# Fitting a helical minibinder to dUTPase

This site on deoxyuridine 5'-triphosphate nucleotidohydrolase (dUTPase) poses a problem of mixed chemistry. Its strands and loops set hydrophobic side chains beside charges and exposed backbone, so a binder must cover nonpolar surface while satisfying polar groups that lose their water.

The target sequence is MTEYTLKIKLLKEDAKLPQYAHDNDAGMDLFSTEDKIINPGKHALILTGISIELPENTEAQIRPRSGLALKNGVTVLNTPGTIDAGYRGEIGIILINHGEKNFQVEKGMKIAQMVIKPIVKVNIEEVKMLSESQRGKGGFGSTGK

The starting binder, with 71 residues and two helices, is NPELEHELKQLLEIYEYQLGVADFYLKKTIRKFEQGDYAGALRAFNKYMEVVAYASSVAREISDVIRKLLQ

Folding the sequences together gives this model.
């Protein structure tokens, strides 16, 4: 489905519109409007300079960039990590530095990803067996059932 | 102590931001209650409680840093 529109307001002159990543992630990159140093073990707020209007029955999820997590030990600490429809405040990213070195955030740097998802509710049903899958390759104990 | 002052400034920024998010969820809770949507109100309030829990943790860090600056 490709019919959703995300309305975005730029709150600052140097804010950037989110852009989809090219590495097969479902997420859009979010950009810093700030220069900050995050010391090892500390957390800091980085403002994006944007606010958004989500489509009805969707939510936004703030996720870490895999490169920052793997290379720098920097991840997203936002709580909650989701943005509800109707929220109009500036989107801020709370980064935590689990690495051993200072981490420099620069204006225009990609600092997080945002994923827009429909909200899905399910009824929970416990079962003793799951059906077989046509893919079959990932089954643990696949031959022994 | 410039390192403590830097840390305090960053913590205060997080705290102020989280209070804004908490305000959003509290207002959403009230609106859902007024609409008679009690399940929606509970869900919004649960999110409010999550935001406040993190804000409370930050507030404790702020207090600790202020105590260090006093000495």
């Amino acid at each position: 489905m490709t019919e959703y529109t995300l309305k975005i307001k730029l709150l600052k002159e140097d804010a950037k519109l989110p852009q989809y990543a090219h590495d097969n992630d479902a997420g859009m990159d979010l950009f810093s409007t700030e220069d900050k140093i995050i010391n090892p073990g500390k957390h800091a707020l980085i403002l994006t300079g944007i606010s958004i209007e989500l489509p009805e029955n969707t939510e936004a999820q703030i996720r870490p960039r895999s490169g920052l997590a793997l290379k720098n030990g920097v991840t997203v600490l936002n709580t909650p990590g989701t943005i509800d429809a109707g929220y109009r405040g500036e989107i801020g990213i709370i980064l935590i530095n689990h690495g051993e070195k200072n981490f420099q955030v620069e204006k225009g740097m990609k600092i997080a990803q945002m994923v827009i998802k429909p909200i899905v509710k399910v009824n929970i049903e416990e079962v003793k067996m799951l059906s077989e899958s046509q893919r079959g390759k990932g089954g643990f104990g696949s031959t022994g059932k | 102590n410039p390192e403590l002052e830097h840390e305090l400034k960053q913590l205060l920024e997080i705290y102020e931001y989280q209070l804004g998010v908490a305000d959003f969820y509290l207002k959403k809770t009230i609106r859902k209650f007024e609409q008679g949507d009690y399940a929606g109100a509970l869900r919004a309030f649960n999110k409010y409680m999550e935001v406040v829990a993190y804000a409370s943790s930050v507030a404790r860090e702020i207090s600790d840093v202020i105590r260090k600056l006093l000495q």

Every structure and every effect on binding described here is predicted by computation, not measured. Each design is compared with the working design, meaning the best so far.

## Glutamate in place of Val51

Is the variant with glutamate in place of Val51 predicted to bind more strongly? No, it appears to bind more weakly.

Val51, on the binder's second helix, rests against target Pro80, whereas glutamate finds no lasting partner. Binder Tyr25 also leaves that proline, and binder Gln18 and Tyr54 lose hydrogen bonds, although binder Val21 gains contact with target Tyr87. A charge probably suits the nonpolar proline ring poorly, and valine stays.

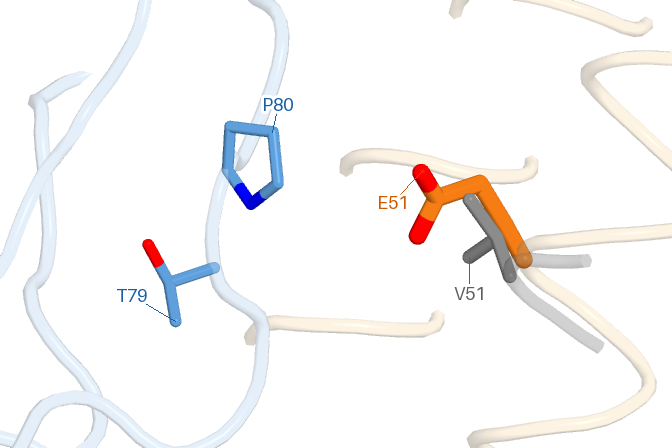
Glutamate in place of Val51 near target Thr79 and Pro80, with the old side chain gray, the new one orange and target residues blue. Throughout, dashed lines are the polar contacts of just the one model drawn; the discussion ignores those that don't recur across predictions.

## Lysine in place of Gln10

Is the predicted effect of lysine in place of Gln10 on affinity positive, negative, or null? Negative.

On the first helix, Gln10 hydrogen-bonds to the backbone of target Ile37 and lies against target Ala44. Lysine keeps the bond but lies against target Lys36 instead. Bringing two positive charges together may explain the cost, and glutamine is retained.

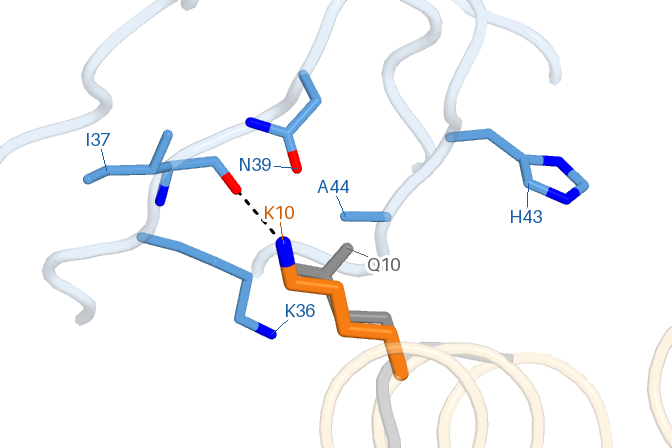
Lysine in place of Gln10, with target Lys36, Ile37 and Ala44.

## Leucine in place of Gln18

Does leucine in place of Gln18 favor predicted binding or disfavor it? Neither, it seems.

This first-helix glutamine bonds to the backbone of target Thr79 and touches target Ile94. Leucine only grazes the isoleucine. The lost hydrogen bond may be worth little more than the cost of drawing glutamine out of water. The working design is unchanged.

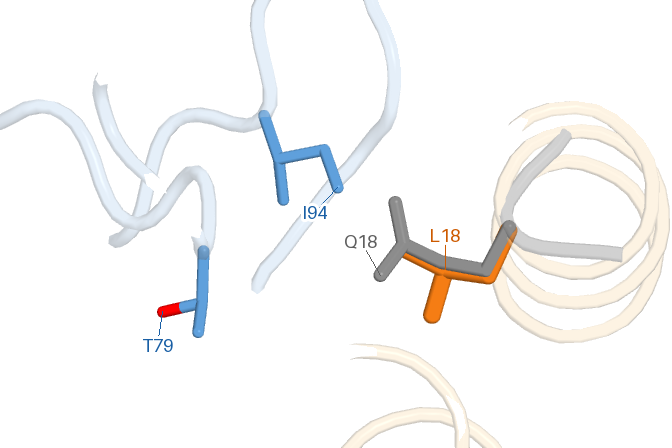
Leucine in place of Gln18, with target Thr79 and Ile94.

## Asparagine, leucine, tryptophan and phenylalanine in place of Gln10, Glu13, Tyr17 and Tyr25

Is a design with these four first-helix edits predicted to bind more strongly? No, it appears to bind far more weakly.

In the working design, binder Gln10 bonds to target Ile37, and binder Glu13 forms a salt bridge with target Lys36. Binder Tyr17 bonds to the target backbone at Glu90 and Gly92, and binder Tyr25 to target Asp84. The variant cannot be placed reliably, so its contacts are unknown. Disturbing several polar interactions is a plausible cause, but no single edit can be blamed. None is kept.

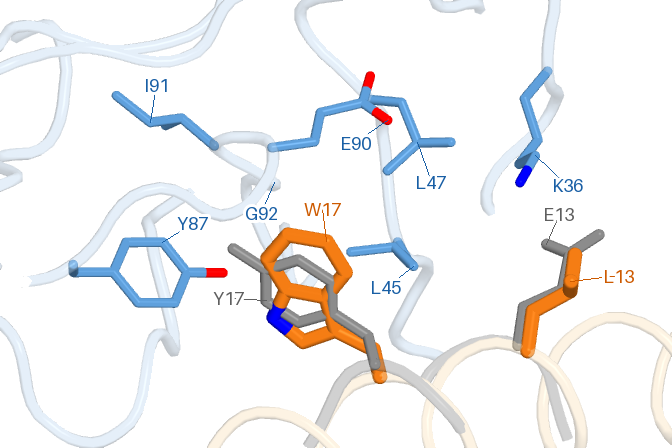
Tryptophan in place of Tyr17 and leucine in place of Glu13, with target Lys36, Leu45, Glu90 and Gly92.

## Glutamate, asparagine, leucine and glutamine in place of Tyr17, Phe24, Tyr25 and Glu50

Is the computed effect of these four edits on affinity positive, negative, or null? Strongly negative.

Three first-helix rings disappear, which together cover target Leu45, Gly92, Pro80 and the loop around Asp84 and Tyr87. Binder Glu50, on the second helix, only brushes target Thr79 and Pro80. Again no dependable bound arrangement emerges. Lost aromatic surface may be responsible, though the edits cannot be separated, and all are dropped.

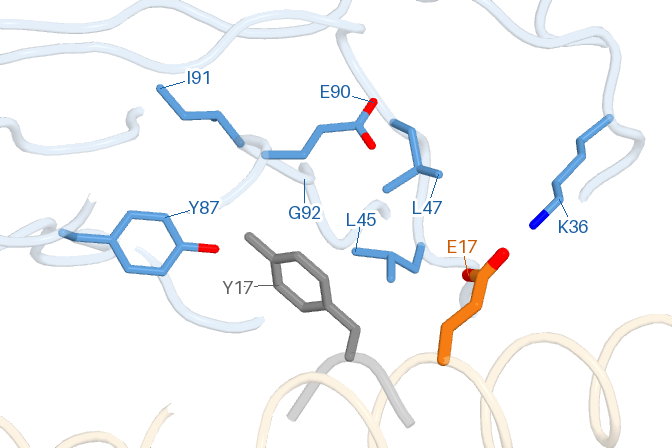
Glutamate in place of Tyr17, with target Leu45, Glu90 and Gly92.

## Glutamine in place of Arg43

Does glutamine in place of Arg43 favor modelled binding or disfavor it? Apparently neither.

Arg43, on the binder's second helix, sits near the similarly charged target Lys121, while glutamine makes no persistent contact. Any repulsion is probably weak, perhaps screened by water. Arginine remains.

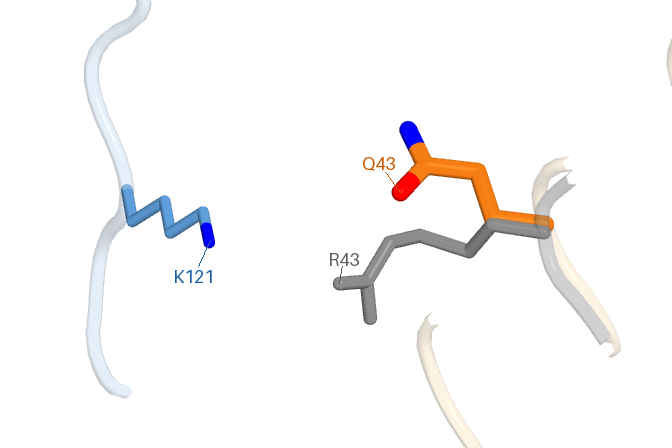
Glutamine in place of Arg43, with target Lys121.

## Tyrosine in place of Phe24

Is the variant with tyrosine in place of Phe24 predicted to bind more strongly? Yes, it appears to.

This first-helix phenylalanine lies across target Asp84, Gly86 and Tyr87. Tyrosine preserves that packing and adds hydrogen bonds to the aspartate and to the backbone of the other two. Binder Tyr25 loses its hydrogen bond to target Asp84, and binder Lys47 its salt bridge. The new hydroxyl seems to more than repay these losses by satisfying a polar loop, and Tyr24 joins the working design.

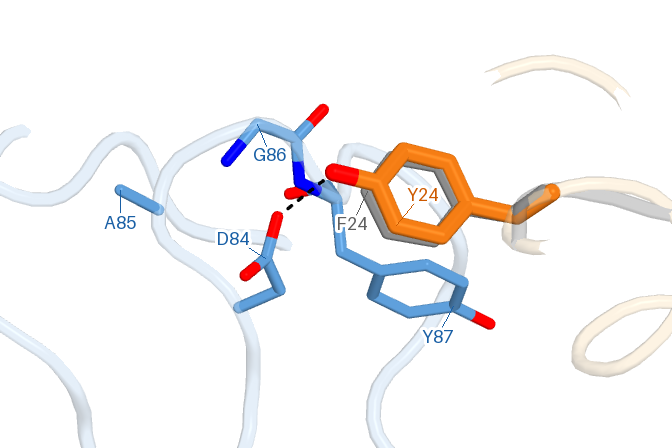
Tyrosine in place of Phe24, with target Asp84, Gly86 and Tyr87.

## Leucine in place of Tyr24

Is the expected effect of leucine in place of Tyr24 on affinity positive, negative, or null? Negative, by a wide margin.

Leucine touches only target Tyr87 and makes none of tyrosine's hydrogen bonds. Binder Lys47 leaves target Pro80 and regains its salt bridge with target Asp84, without rescuing the design. The loop seems to reward both a ring's reach and a polar tip, so tyrosine stays.

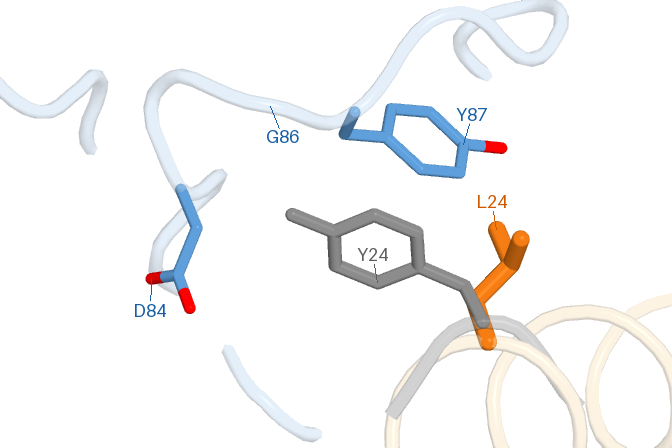
Leucine in place of Tyr24, with target Asp84, Gly86 and Tyr87.

## Valine in place of Lys47

Does valine in place of Lys47 favor predicted binding or disfavor it? Neither, it seems.

Either side chain reaches target Pro80 from the second helix, although binder Val51 loses its own contact there in the variant. With its salt bridge already gone, lysine may contribute mainly nonpolar surface, which valine also offers. The edit is not carried forward.

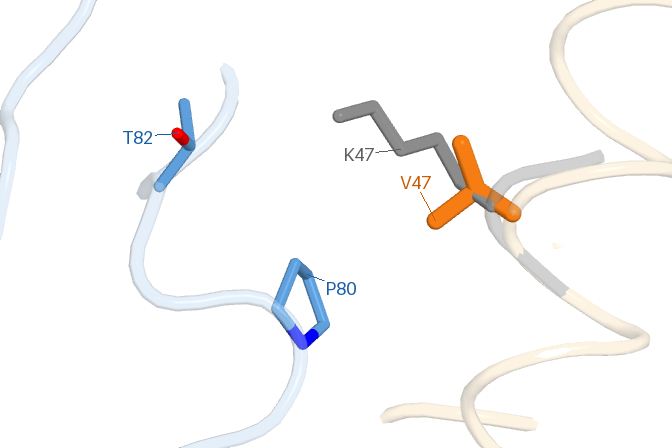
Valine in place of Lys47, with target Pro80 and Thr82.

## Phenylalanine in place of Leu11

Is the design with phenylalanine in place of Leu11 predicted to bind more strongly? No, it appears to bind more weakly.

On the first helix, Leu11 just reaches target His43, and phenylalanine settles against it. However, binder His6 and Gln10 lose their hydrogen bonds to the backbone of target Ile37, and binder Glu7 no longer packs against target Lys42. The larger ring may wedge this end of the helix away. Leucine remains.

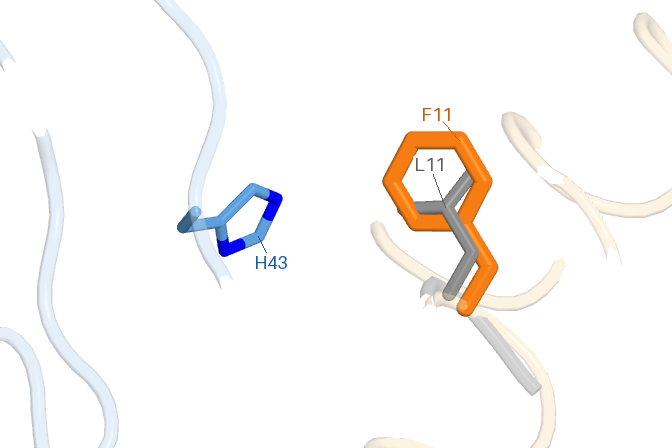
Phenylalanine in place of Leu11, with target His43.

## Tyrosine in place of His6

Is the computed effect of tyrosine in place of His6 on affinity positive, negative, or null? Positive.

Near the start of the first helix, tyrosine keeps histidine's hydrogen bond to the backbone of target Ile37 and adds packing against that residue. Binder Gln10 gives up its own bond there to touch and hydrogen-bond with target Lys36. The gain may come from the larger ring, this rearrangement, or both. Tyr6 is adopted.

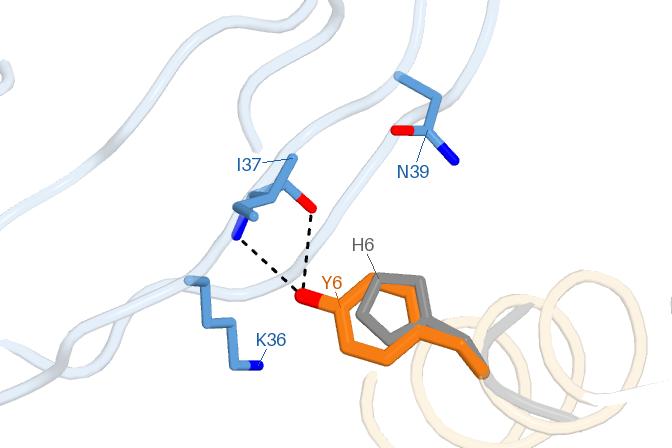
Tyrosine in place of His6, with target Lys36, Ile37 and Asn39.

## Alanine in place of Ser63

Does alanine in place of Ser63 favor modelled binding or disfavor it? Seemingly neither.

At this position late in the second helix, neither residue holds a contact with the target, so the hydroxyl probably has little to contribute. Serine stays.

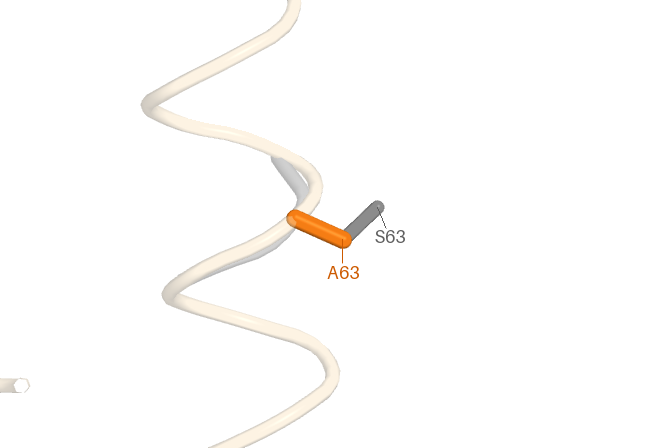
Alanine in place of Ser63, with no target residue near enough to draw.

## Leucine, lysine, glutamate and arginine in place of Gln18, Phe33, Leu42 and Met49

Is a design combining these four edits predicted to bind more strongly? Yes, it appears to.

Binder Leu18 trades glutamine's backbone hydrogen bond for glancing contact with target Thr79 and Ile94. Binder positions 33, on the first helix, and 42 and 49, on the second, have no stable target partner before or after, so the contacts do not explain the gain.

Replacing hydrophobic side chains with charged ones might benefit the binder's own fold. Leucine alone is neutral in the starting design, but no edit is isolated here, and all four enter the working design together.

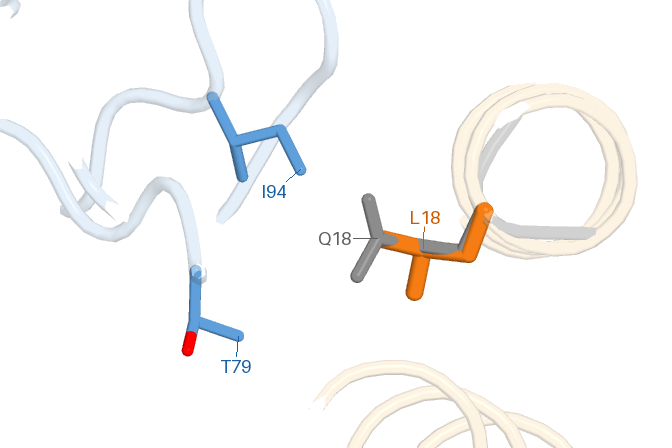
Leucine in place of Gln18, with target Thr79 and Ile94.

## Histidine in place of Leu18

Is the predicted effect of histidine in place of Leu18 on affinity positive, negative, or null? Negative.

Histidine meets target Ile94 more fully than leucine does, but binder Tyr54 loses contact with that isoleucine, and binder Lys47 with target Pro80. Polarity alone is an unlikely cause, since glutamine is tolerated here. More plausibly, the rigid ring crowds the second helix. Leucine is kept.

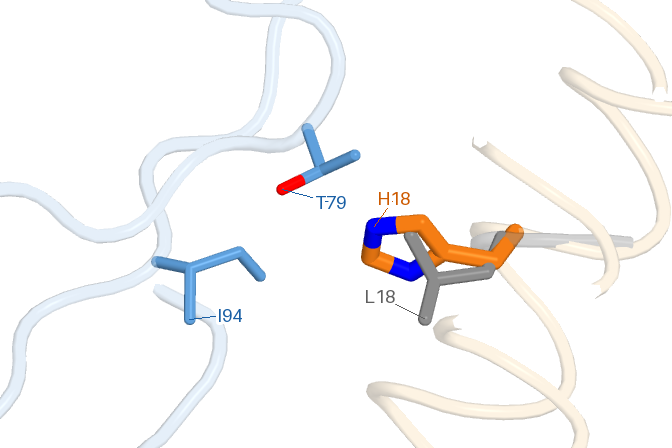
Histidine in place of Leu18, with target Thr79 and Ile94.

## Histidine in place of Arg43

Does histidine in place of binder Arg43 favor computed binding or disfavor it? Neither, it seems.

Arginine now has no lasting target contact, and histidine gains none. As with glutamine, the position appears tolerant, and the working design stands.

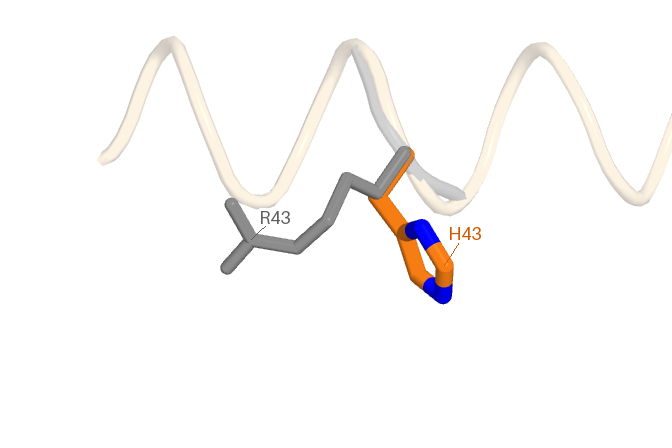
Histidine in place of binder Arg43, with no target residue close enough to show.

## Alanine in place of Ser63, in the updated working design

Is the variant with alanine in place of Ser63 now predicted to bind more strongly? No, it appears comparable.

Neither side chain engages the target in this background either, and serine is retained.

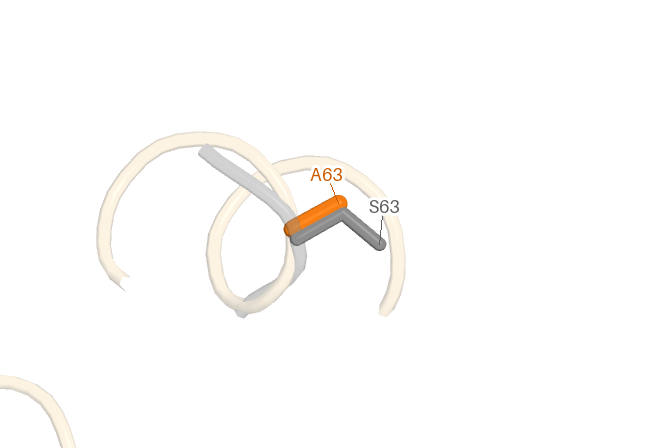
Alanine in place of Ser63, with no target residue in drawing range.

## Aspartate in place of Asn1

Is the expected effect of aspartate in place of Asn1 on affinity positive, negative, or null? Null.

In the loop that begins the binder, neither residue keeps a target partner, so the added charge probably just faces water. Asparagine stays.

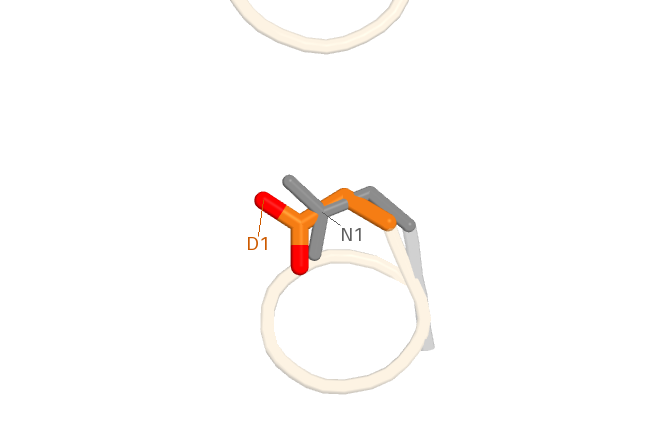
Aspartate in place of Asn1, with no target residue near enough to appear.

## What this target wants from a binder

The best design carries Tyr6, Leu18, Tyr24, Lys33, Glu42 and Arg49. It is predicted to bind far better than the start, with a confidently modelled interface.

Its sequence is NPELEYELKQLLEIYEYLLGVADYYLKKTIRKKEQGDYAGAERAFNKYREVVAYASSVAREISDVIRKLLQ

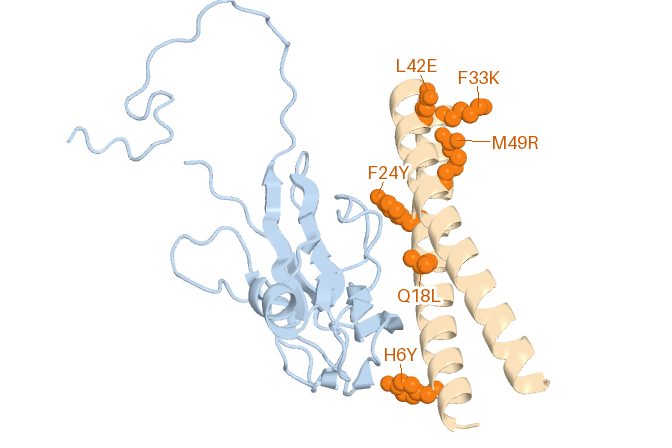
The final complex, with the target pale blue, the binder pale orange and side chains that differ from the start as orange spheres.

The predictions favor tyrosines where a ring can also reach target backbone: binder Tyr24 at the target loop from Asp84 to Tyr87, and binder Tyr6 at target Ile37, where the final model keeps the hydrogen bond but not the packing. They also prefer neutral glutamine to lysine at binder position 10, beside target Lys36, and nonpolar valine to glutamate at binder position 51, against target Pro80.

Other contacts carry the modelled interface without being tested singly. Binder Ile14, Tyr17 and Tyr54 supply hydrophobic and aromatic surface around target His43, Leu45 and Ile94, while binder Val21 and Tyr25 cover target Tyr87 and Pro80, respectively. Binder Glu13 and Lys28 offer opposite charges to target Lys36 and Asp84.

The predictions tolerate the edits tried at binder positions 1, 43, 47 and 63. They argue against leucine at 24, against replacing several interface residues at once as tried here, and against phenylalanine at 11 or histidine at 18, where a closer local contact comes with losses elsewhere.